Side-chain swaps in a nanobody against a family 25 glycoside hydrolase

Target, a glycoside hydrolase family 25 protein from Bacillales: MQSRSESDVKGIDVSHWEGKIDWEKVKLEGFQFAYVKASESTSTKDPNFSRNVNGAKAAGLLVGAYHFARPDKNKASDEAEHFVSFLTQYPTDLLPVLDLEEPEDPKKISVTALVQWVQSFINVVKGKTGRDVMLYTGS

Starting binder, a 117-residue nanobody: QVQLVESGGGLVQAGDSLRLSCAASGRTDSIVMEGWFRQAPGKERERVASIILNTGNIDYADSVKGRFTISRDNAKRTLYLQMNTLKPEDTAVYYCAAVDEAIKAYWGQGTQVTVSS

Co-folded model of the target and the binder:
């Protein structure tokens, strides 16, 4: 049986909050992949997405895109279609990620509604791009 | 579901060359990066060379630049490491690795390279 070690693959997550990134330094520090924020909600675009994707690729990192979910505010299909527009313009090596950290208040959406929201989001992305979606929930 | 098998290791003298091979089998269509790692006795495993499959982007550790060349035969699904001008400090177990689009890593069992002075 072959062995597996995910600790040998080191990555970072970035958005506009990190500002201008020196991707050569990131590579020199041993990072091999980057997840780059594309979108949030139904209309928010990360203004650094294109620069971060292109910079990470040019430095020789594997790149993936992520979407920050607002499941208490919007339909899953609307958010997924917003995200898909970035995925189709900027193909990436890694599976797309749904970043599911909000809402912090569990009373804003029931567990059942959240599960259905997530499934709908994943189905739309899969249907439009052919790609599975990985889920990220924070801590 | 991805199997990697290394070959080509052995005992050589300083200044010699060796070529390592890594044959990939199984469900390889989701692999996005392949590479060579090595681990010397008492040291942590280190990356030697890597290639991103769809762009062809290649990266080398500074210690091997100009001496080692990574390449791939896509039809045979085989990754190579040409190691020229070998030094005693290149002595290690060399591992082939692959990473899929979900960031799962797959490893071979390793092949020993020993360089005597």
């Amino acid at each position: 049986m072959q062995s597996r070690s995910e600790s040998d693959v080191k990555g970072i997550d970035v958005s506009h909050w990190e500002g201008k990134i020196d991707w050569e330094k990131v590579k020199l520090e041993g990072f091999q992949f980057a997840y780059v924020k594309a979108s949030e909600s139904t209309s928010t675009k990360d203004p650094n997405f294109s620069r971060n994707v292109n910079g990470a690729k040019a430095a020789g990192l594997l790149v993936g895109a992520y979407h920050f979910a607002r499941p208490d505010k919007n339909k899953a299909s609307d958010e997924a279609e917003h995200f898909v527009s970035f995925l189709t313009q900027y193909p990436t090596d890694l599976l797309p990620v749904l970043d599911l950290e909000e809402p912090e208040d569990p009373k804003k959406i029931s567990v059942t509604a959240l599960v259905q929201w997530v499934q709908s989001f994943i189905n739309v992305v899969k249907g439009k791009t052919g790609r599975d979606v990985m889920l990220y929930t924070g801590s | 579901q991805v199997q990697l098998v290394e070959s080509g290791g052995g005992l050589v003298q300083a200044g010699d060359s060796l070529r390592l091979s890594c044959a990939a089998s199984g469900r390889t269509d989701s692999i996005v990066m392949e590479g060579w790692f090595r681990q010397a006795p008492g040291k942590e495993r280190e990356r030697v060379a890597s290639i991103i499959l769809n762009t062809g982007n290649i990266d080398y550790a500074d210690s091997v630049k100009g001496r080692f060349t990574i390449s791939r035969d896509n039809a045979k699904r085989t990754l190579y490491l040409q190691m020229n001008t070998l030094k005693p400090e290149d002595t290690a177990v060399y591992y082939c690795a692959a990473v899929d689009e979900a960031i799962k890593a797959y490893w071979g069992q390793g092949t020993q390279v020993t360089v005597s002075s």

The site on the target is mostly loops, with a hydrophobic patch formed by Val9, Phe33, Tyr35, Leu62 and Leu94. Around it lie the turn at Ala59 and Gly60 and the charged residues Asp8, Lys27, Asp93 and Arg131. Numbering is sequential along each chain and follows no antibody scheme.

Every structure here, and every verdict on whether binding rises, falls or holds, is computed rather than measured. Each mutant is made from and compared with the template, the best design up to that point.

The first mutant swaps Met33 to Tyr in CDR1 and Lys104 to Leu in CDR3. Met33 rests on target Gln32 and Leu62, while Lys104 grazes target Glu6. Following these swaps, the binder is predicted to bind less tightly. Tyr33 stays on Leu62 and hydrogen-bonds to Gln32, but Leu104 finds no steady partner. Losing a flexible methionine or a positive charge near Glu6 could be responsible.

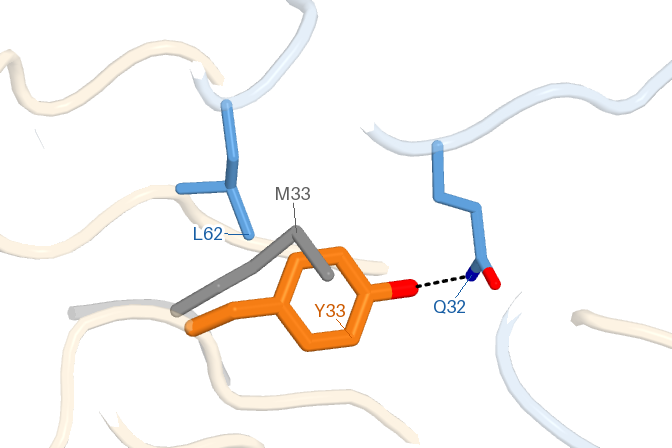
Met33 to Tyr beside target Gln32 and Leu62, with the old side chain gray, the new one orange and target residues blue. Only one of the repeated predictions is pictured each time, with dashes for its possible hydrogen bonds; the text goes by what most predictions agree on, which may be fewer bonds.

In CDR2, Asn57 to Asp changes a residue that only brushes target Gly60. For this swap, the model expects binding to fall sharply. The aspartate makes just a glancing contact with target Lys57, and the contacts do not explain so large a loss.

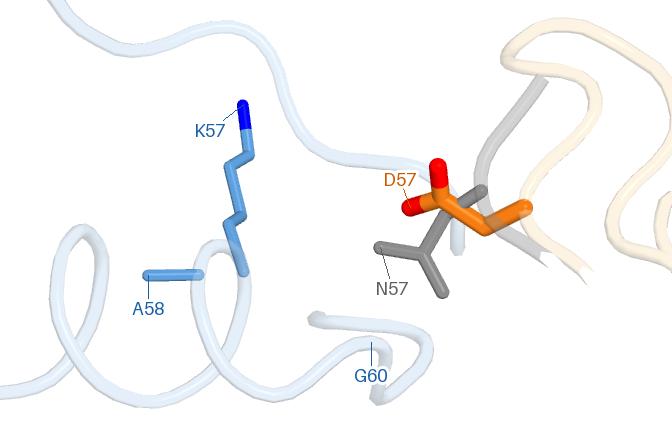
Asn57 to Asp, with target Lys57, Ala58 and Gly60.

Asn57 to Tyr puts an aromatic ring at the same spot by target Gly60. This mutant is predicted to bind more tightly and becomes the template. Tyr57 lies against target Ala59 and Gly60 and hydrogen-bonds to the Ala59 backbone. Such small residues leave the main chain accessible, which probably suits a flat ring with a polar tip.

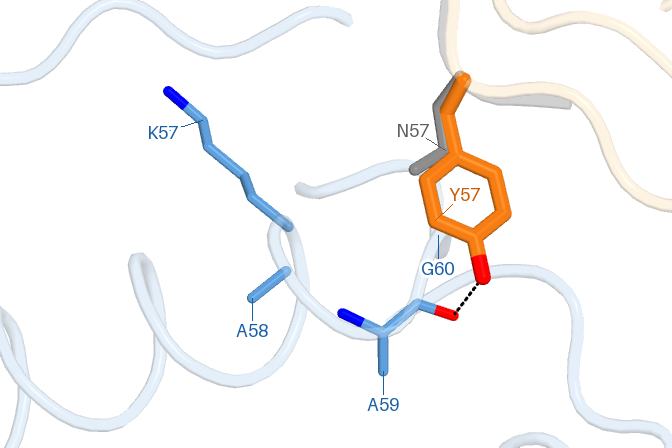
Asn57 to Tyr, with target Lys57, Ala58, Ala59 and Gly60.

Tyr57 to Arg replaces that ring on target Ala59 and Gly60 with a long, charged chain. Introduced into the binder, it gives a lower computed affinity. Arg57 hydrogen-bonds to the backbone of target Ala58 and Ala59 and still covers Gly60, but no longer packs against Ala59. Binder Val32 and Ile52 also lose target Asp93 and Leu61, respectively. Hydrogen bonding apparently cannot make up for the lost packing.

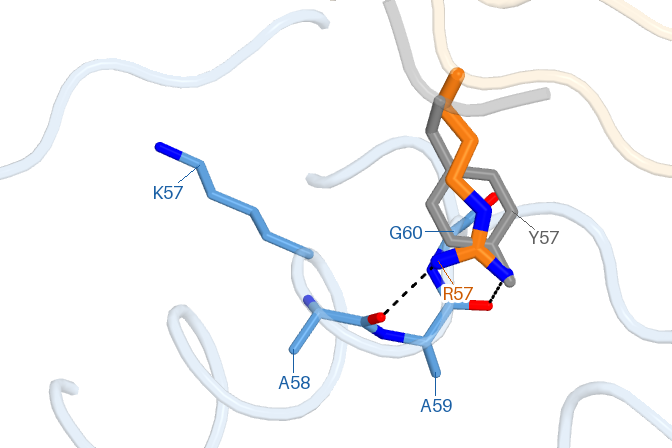
Tyr57 to Arg, with target Ala58, Ala59 and Gly60.

The next mutant combines Ile52 to Thr in CDR2 with Ile103 to Tyr in CDR3. Ile52 sits on target Gly60, Leu61 and Leu62, and Ile103 among target Val9, Phe33, Tyr35 and Leu94. Following these swaps, the binder is expected to bind far less tightly. It cannot be placed reliably on the target, so its new contacts are unknown. Both swaps bring a hydroxyl to a hydrophobic contact, and either could do the damage.

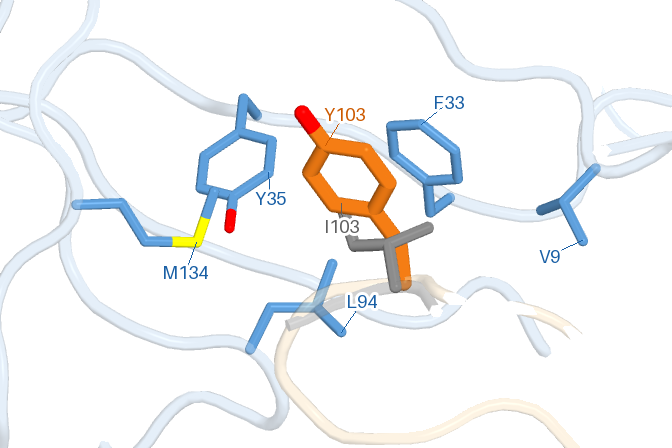
Ile103 to Tyr, with target Val9, Phe33, Tyr35, Leu94 and Met134.

Tyr57 to Glu with Ile103 to Ser changes the ring on target Ala59 and Gly60 and the isoleucine in the hydrophobic patch. For this pair, the model expects binding to fall steeply. Glu57 has no lasting contact, and Ser103 keeps only target Phe33 and Leu94. Binder Val32 and Ile52 lose some packing, while Val99 and Ala105 gain some. Removing two sizeable packing side chains is the likely cause, though their shares cannot be separated.

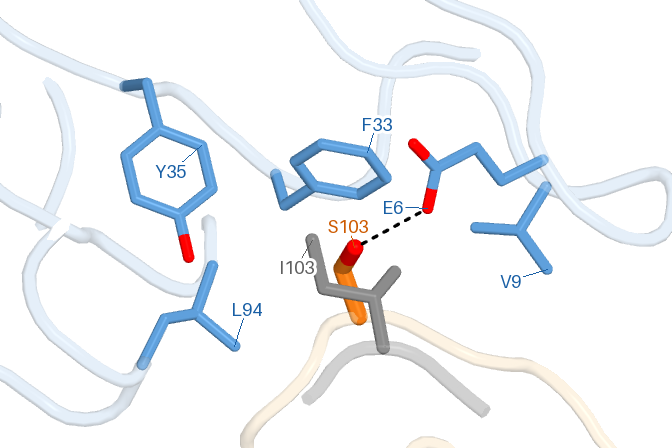
Ile103 to Ser, with target Val9, Phe33, Tyr35 and Leu94.

Ile103 to Val takes one carbon from the side chain touching target Val9, Phe33, Tyr35 and Leu94. This mutant is predicted to bind much like the template, which keeps Ile103. Valine holds all those partners except Tyr35, and binder Ile52 slips off target Leu61. A slightly smaller branched hydrophobe seems sufficient here.

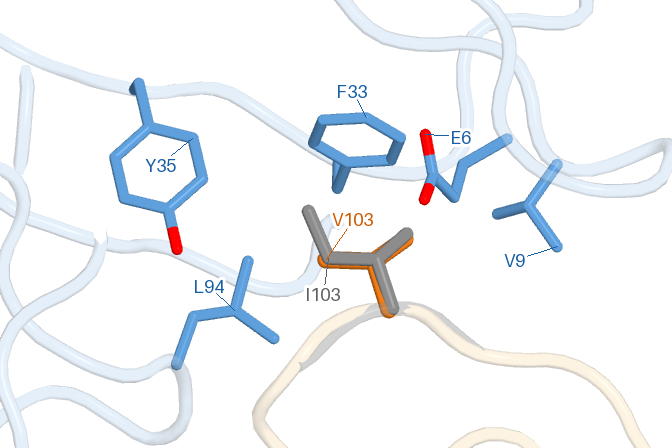
Ile103 to Val, with target Val9, Phe33, Tyr35 and Leu94.

Asp59 to Trp, in CDR2, replaces the salt-bridge partner of target Lys27. Introduced into the binder, it compromises the modelled affinity. Trp59 leans on the lysine but cannot pair with its charge, which probably accounts for the drop. Elsewhere, binder Met33 gains contact with target Gln32, and binder Val32 loses target Asp93.

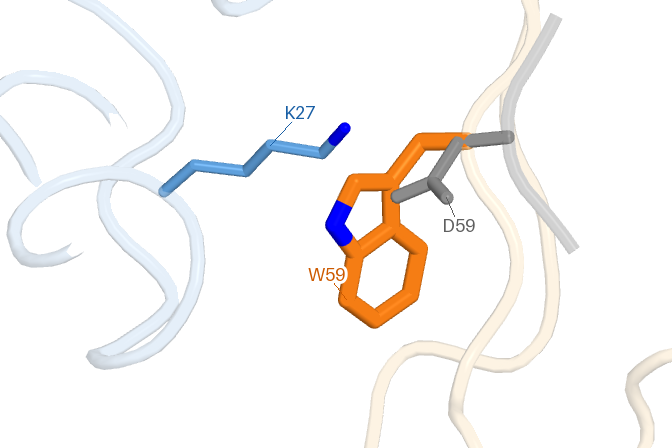
Asp59 to Trp, with target Lys27.

Tyr57 to Leu trades the ring on target Ala59 and Gly60 for an aliphatic side chain. Following this swap, the binder is predicted to bind less tightly. Leu57 merely skims target Lys57 and Gly60, and binder Ile52 loses target Leu61. Hydrophobicity alone seems a poor substitute for tyrosine's reach, flat face and hydrogen bond.

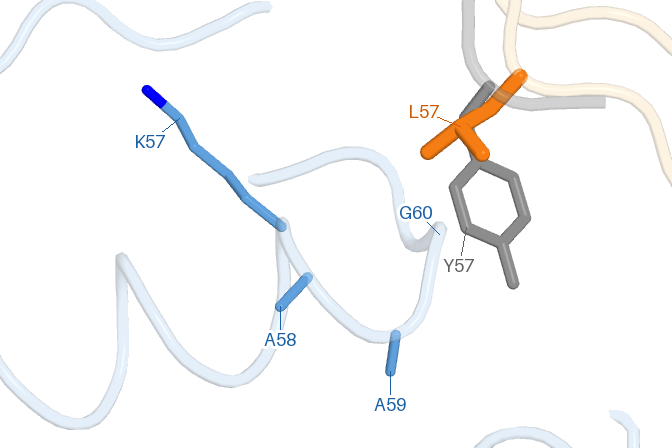
Tyr57 to Leu, with target Lys57, Ala59 and Gly60.

In CDR1, Val32 to Arg changes a residue lying against target Leu62 and Asp93. The model expects binding to hold, and the template is unchanged. Arg32 stays against Asp93 and hydrogen-bonds to its backbone, but leaves Leu62 and approaches the like charge of target Arg131. Binder Trp107 also loses target Asp8. The gains and losses may cancel.

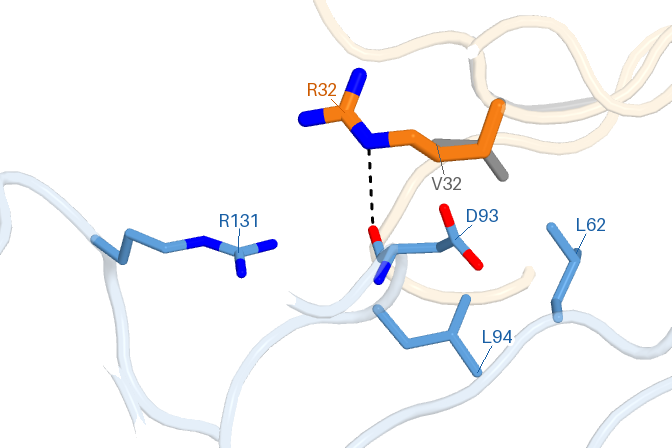
Val32 to Arg, with target Leu62, Asp93 and Arg131.

Ala105 to Trp enlarges a CDR3 residue that just reaches target Val9. Computed affinity is conserved, and the swap is not kept. Trp105 settles on Val9 while binder Ile103 comes off it, so one hydrophobic contact seems simply to replace another.

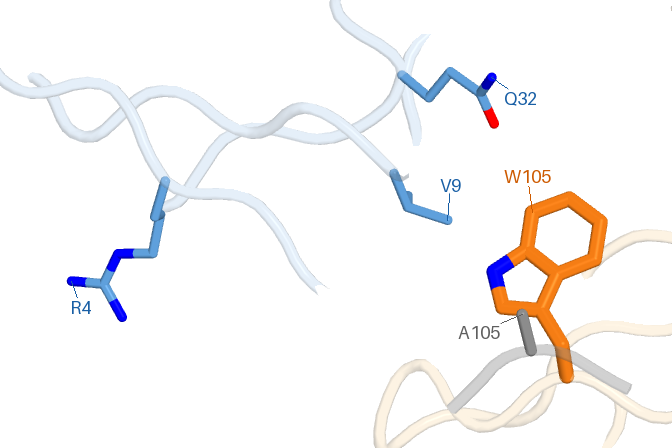
Ala105 to Trp, with target Arg4, Val9 and Gln32.

Ala105 to Arg places a positive charge at that same light contact with target Val9. This mutant is predicted to bind more tightly and becomes the template. Arg105 only grazes target Ser7, Val9 and Gln32, and binder Trp107 loses target Asp8, so direct contacts do not explain the gain. Attraction to the acidic target loop carrying Glu6 and Asp8 is one possibility.

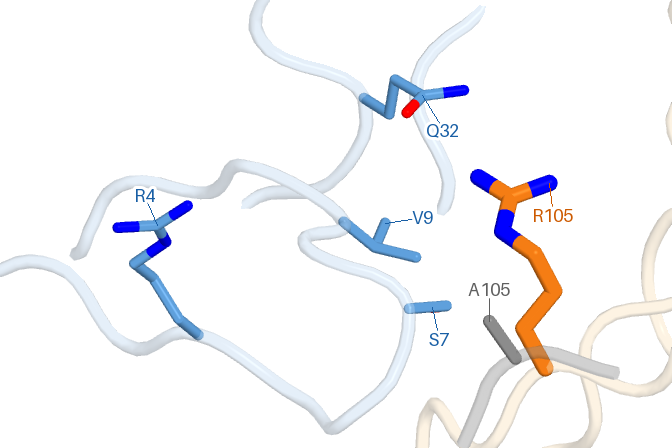
Ala105 to Arg, with target Arg4, Ser7, Val9 and Gln32.

Ser30 to Thr adds a methyl group to a CDR1 residue with no steady target contact. Following this swap, the binder is expected to bind about as tightly as the template, which keeps serine. Thr30 also stays clear of the target, probably why it matters little, although binder Ile103 picks up contact with target Tyr35.

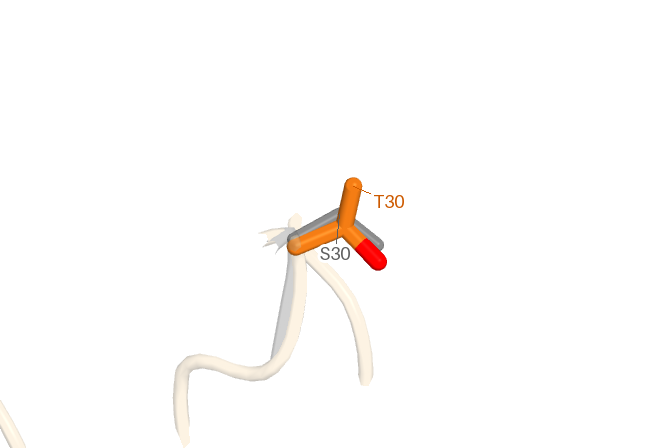
Ser30 to Thr, with no target residue near enough to draw.

Glu101 to Trp changes a CDR3 residue that forms a salt bridge with target Arg131, rests on target Leu95 and shares a backbone hydrogen bond with it. For this swap, the model expects binding to fall a long way. Trp101 preserves both interactions with Leu95, which points to the missing salt bridge as the main cost.

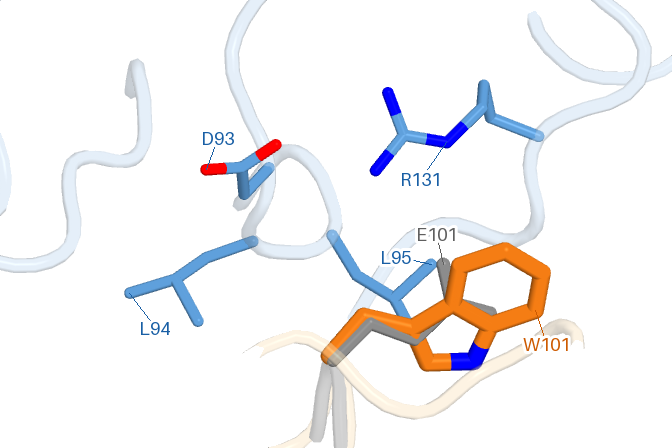
Glu101 to Trp, with target Leu95 and Arg131.

Another mutant pairs Val32 to Ala in CDR1 with Val99 to Ile in CDR3. Val32 lies on target Leu62 and Asp93, while Val99 scarcely reaches target Val9 and Leu62. It is predicted to bind more tightly, and both swaps enter the template. Ala32 draws back to light contact, and Ile99 now sits against Val9 and Leu62. Fuller coverage of the hydrophobic patch is a plausible reason, but neither swap is tested alone.

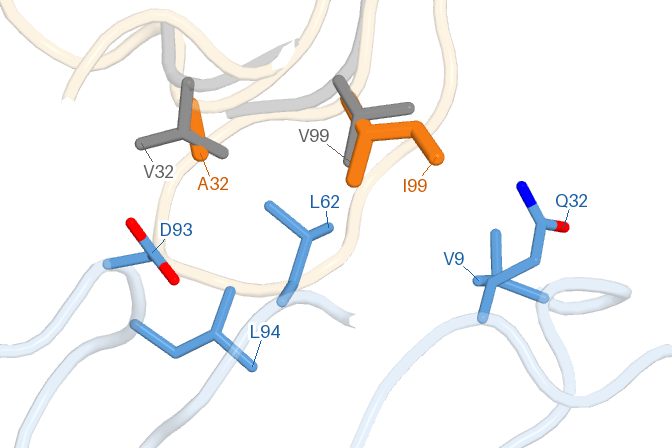
Val32 to Ala and Val99 to Ile, with target Val9, Leu62 and Asp93.

Ala102 to Gln lengthens a CDR3 residue that lightly touches target Leu95 and Met134. Introduced into the binder, it leaves the predicted affinity about the same and is not kept. Gln102 lies more fully against both, but placing a polar amide beside hydrophobic groups may offset the added contact.

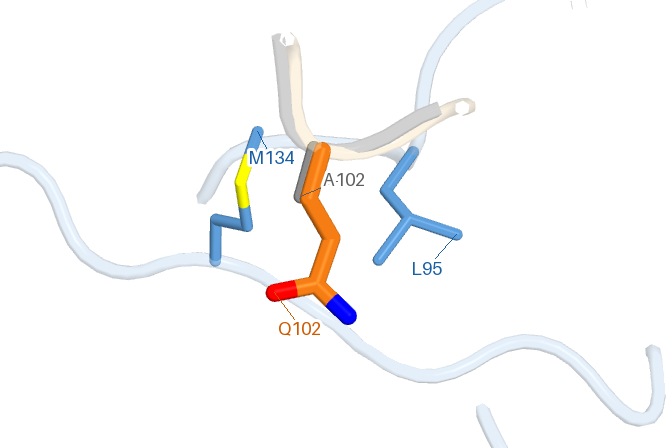
Ala102 to Gln, with target Leu95 and Met134.

The best design carries Val32 to Ala, Asn57 to Tyr, Val99 to Ile and Ala105 to Arg: QVQLVESGGGLVQAGDSLRLSCAASGRTDSIAMEGWFRQAPGKERERVASIILNTGYIDYADSVKGRFTISRDNAKRTLYLQMNTLKPEDTAVYYCAAIDEAIKRYWGQGTQVTVSS

It is predicted to bind far more tightly than the starting binder, and its interface is modelled with confidence. In this structure Arg105 forms a salt bridge with target Asp8, lies on target Val9, and hydrogen-bonds to target Gln32 and, backbone to backbone, target Ser5. Tyr57 still covers target Ala59 and Gly60, though without its earlier hydrogen bond. Binder Gln3, Trp107 and Lys104 meet the target's N-terminal stretch at Gln2, Ser3 and Ser5.

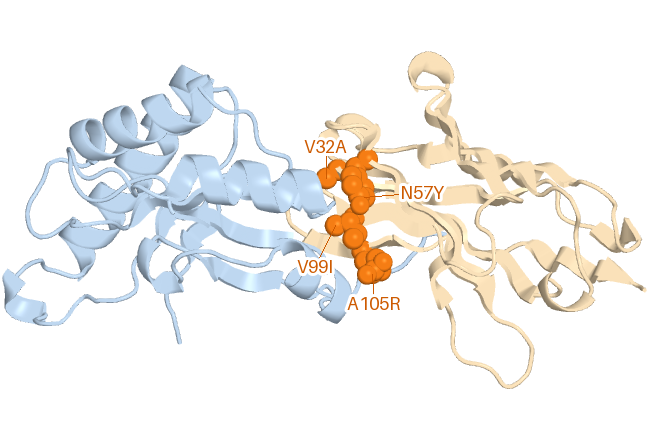
The whole final complex, with the target pale blue, the binder pale orange and side chains that differ from the start as orange spheres.

The predictions favor a binder with a hydrophobic center and matched charges around it. Branched aliphatic side chains at binder positions 52, 99 and 103 cover the target patch around Val9, Phe33, Leu62 and Leu94. Valine serves about as well as isoleucine at 103, and Ile99 is favored together with Ala32. Tyrosine is the best residue tried at binder position 57, over the target's Ala59 and Gly60 turn. The preferred charges are binder Asp59 for target Lys27, Glu101 for target Arg131 and Arg105 for target Asp8.

The predictions argue against trading either of those acids for tryptophan, especially Glu101, and against Asp, Arg or Leu at 57. Polar residues at 52 and 103, Glu57, and Tyr33 with Leu104 also look unfavorable, though that evidence comes only from double swaps. Extra contact alone, as with Gln102 or Trp105, brings no predicted gain.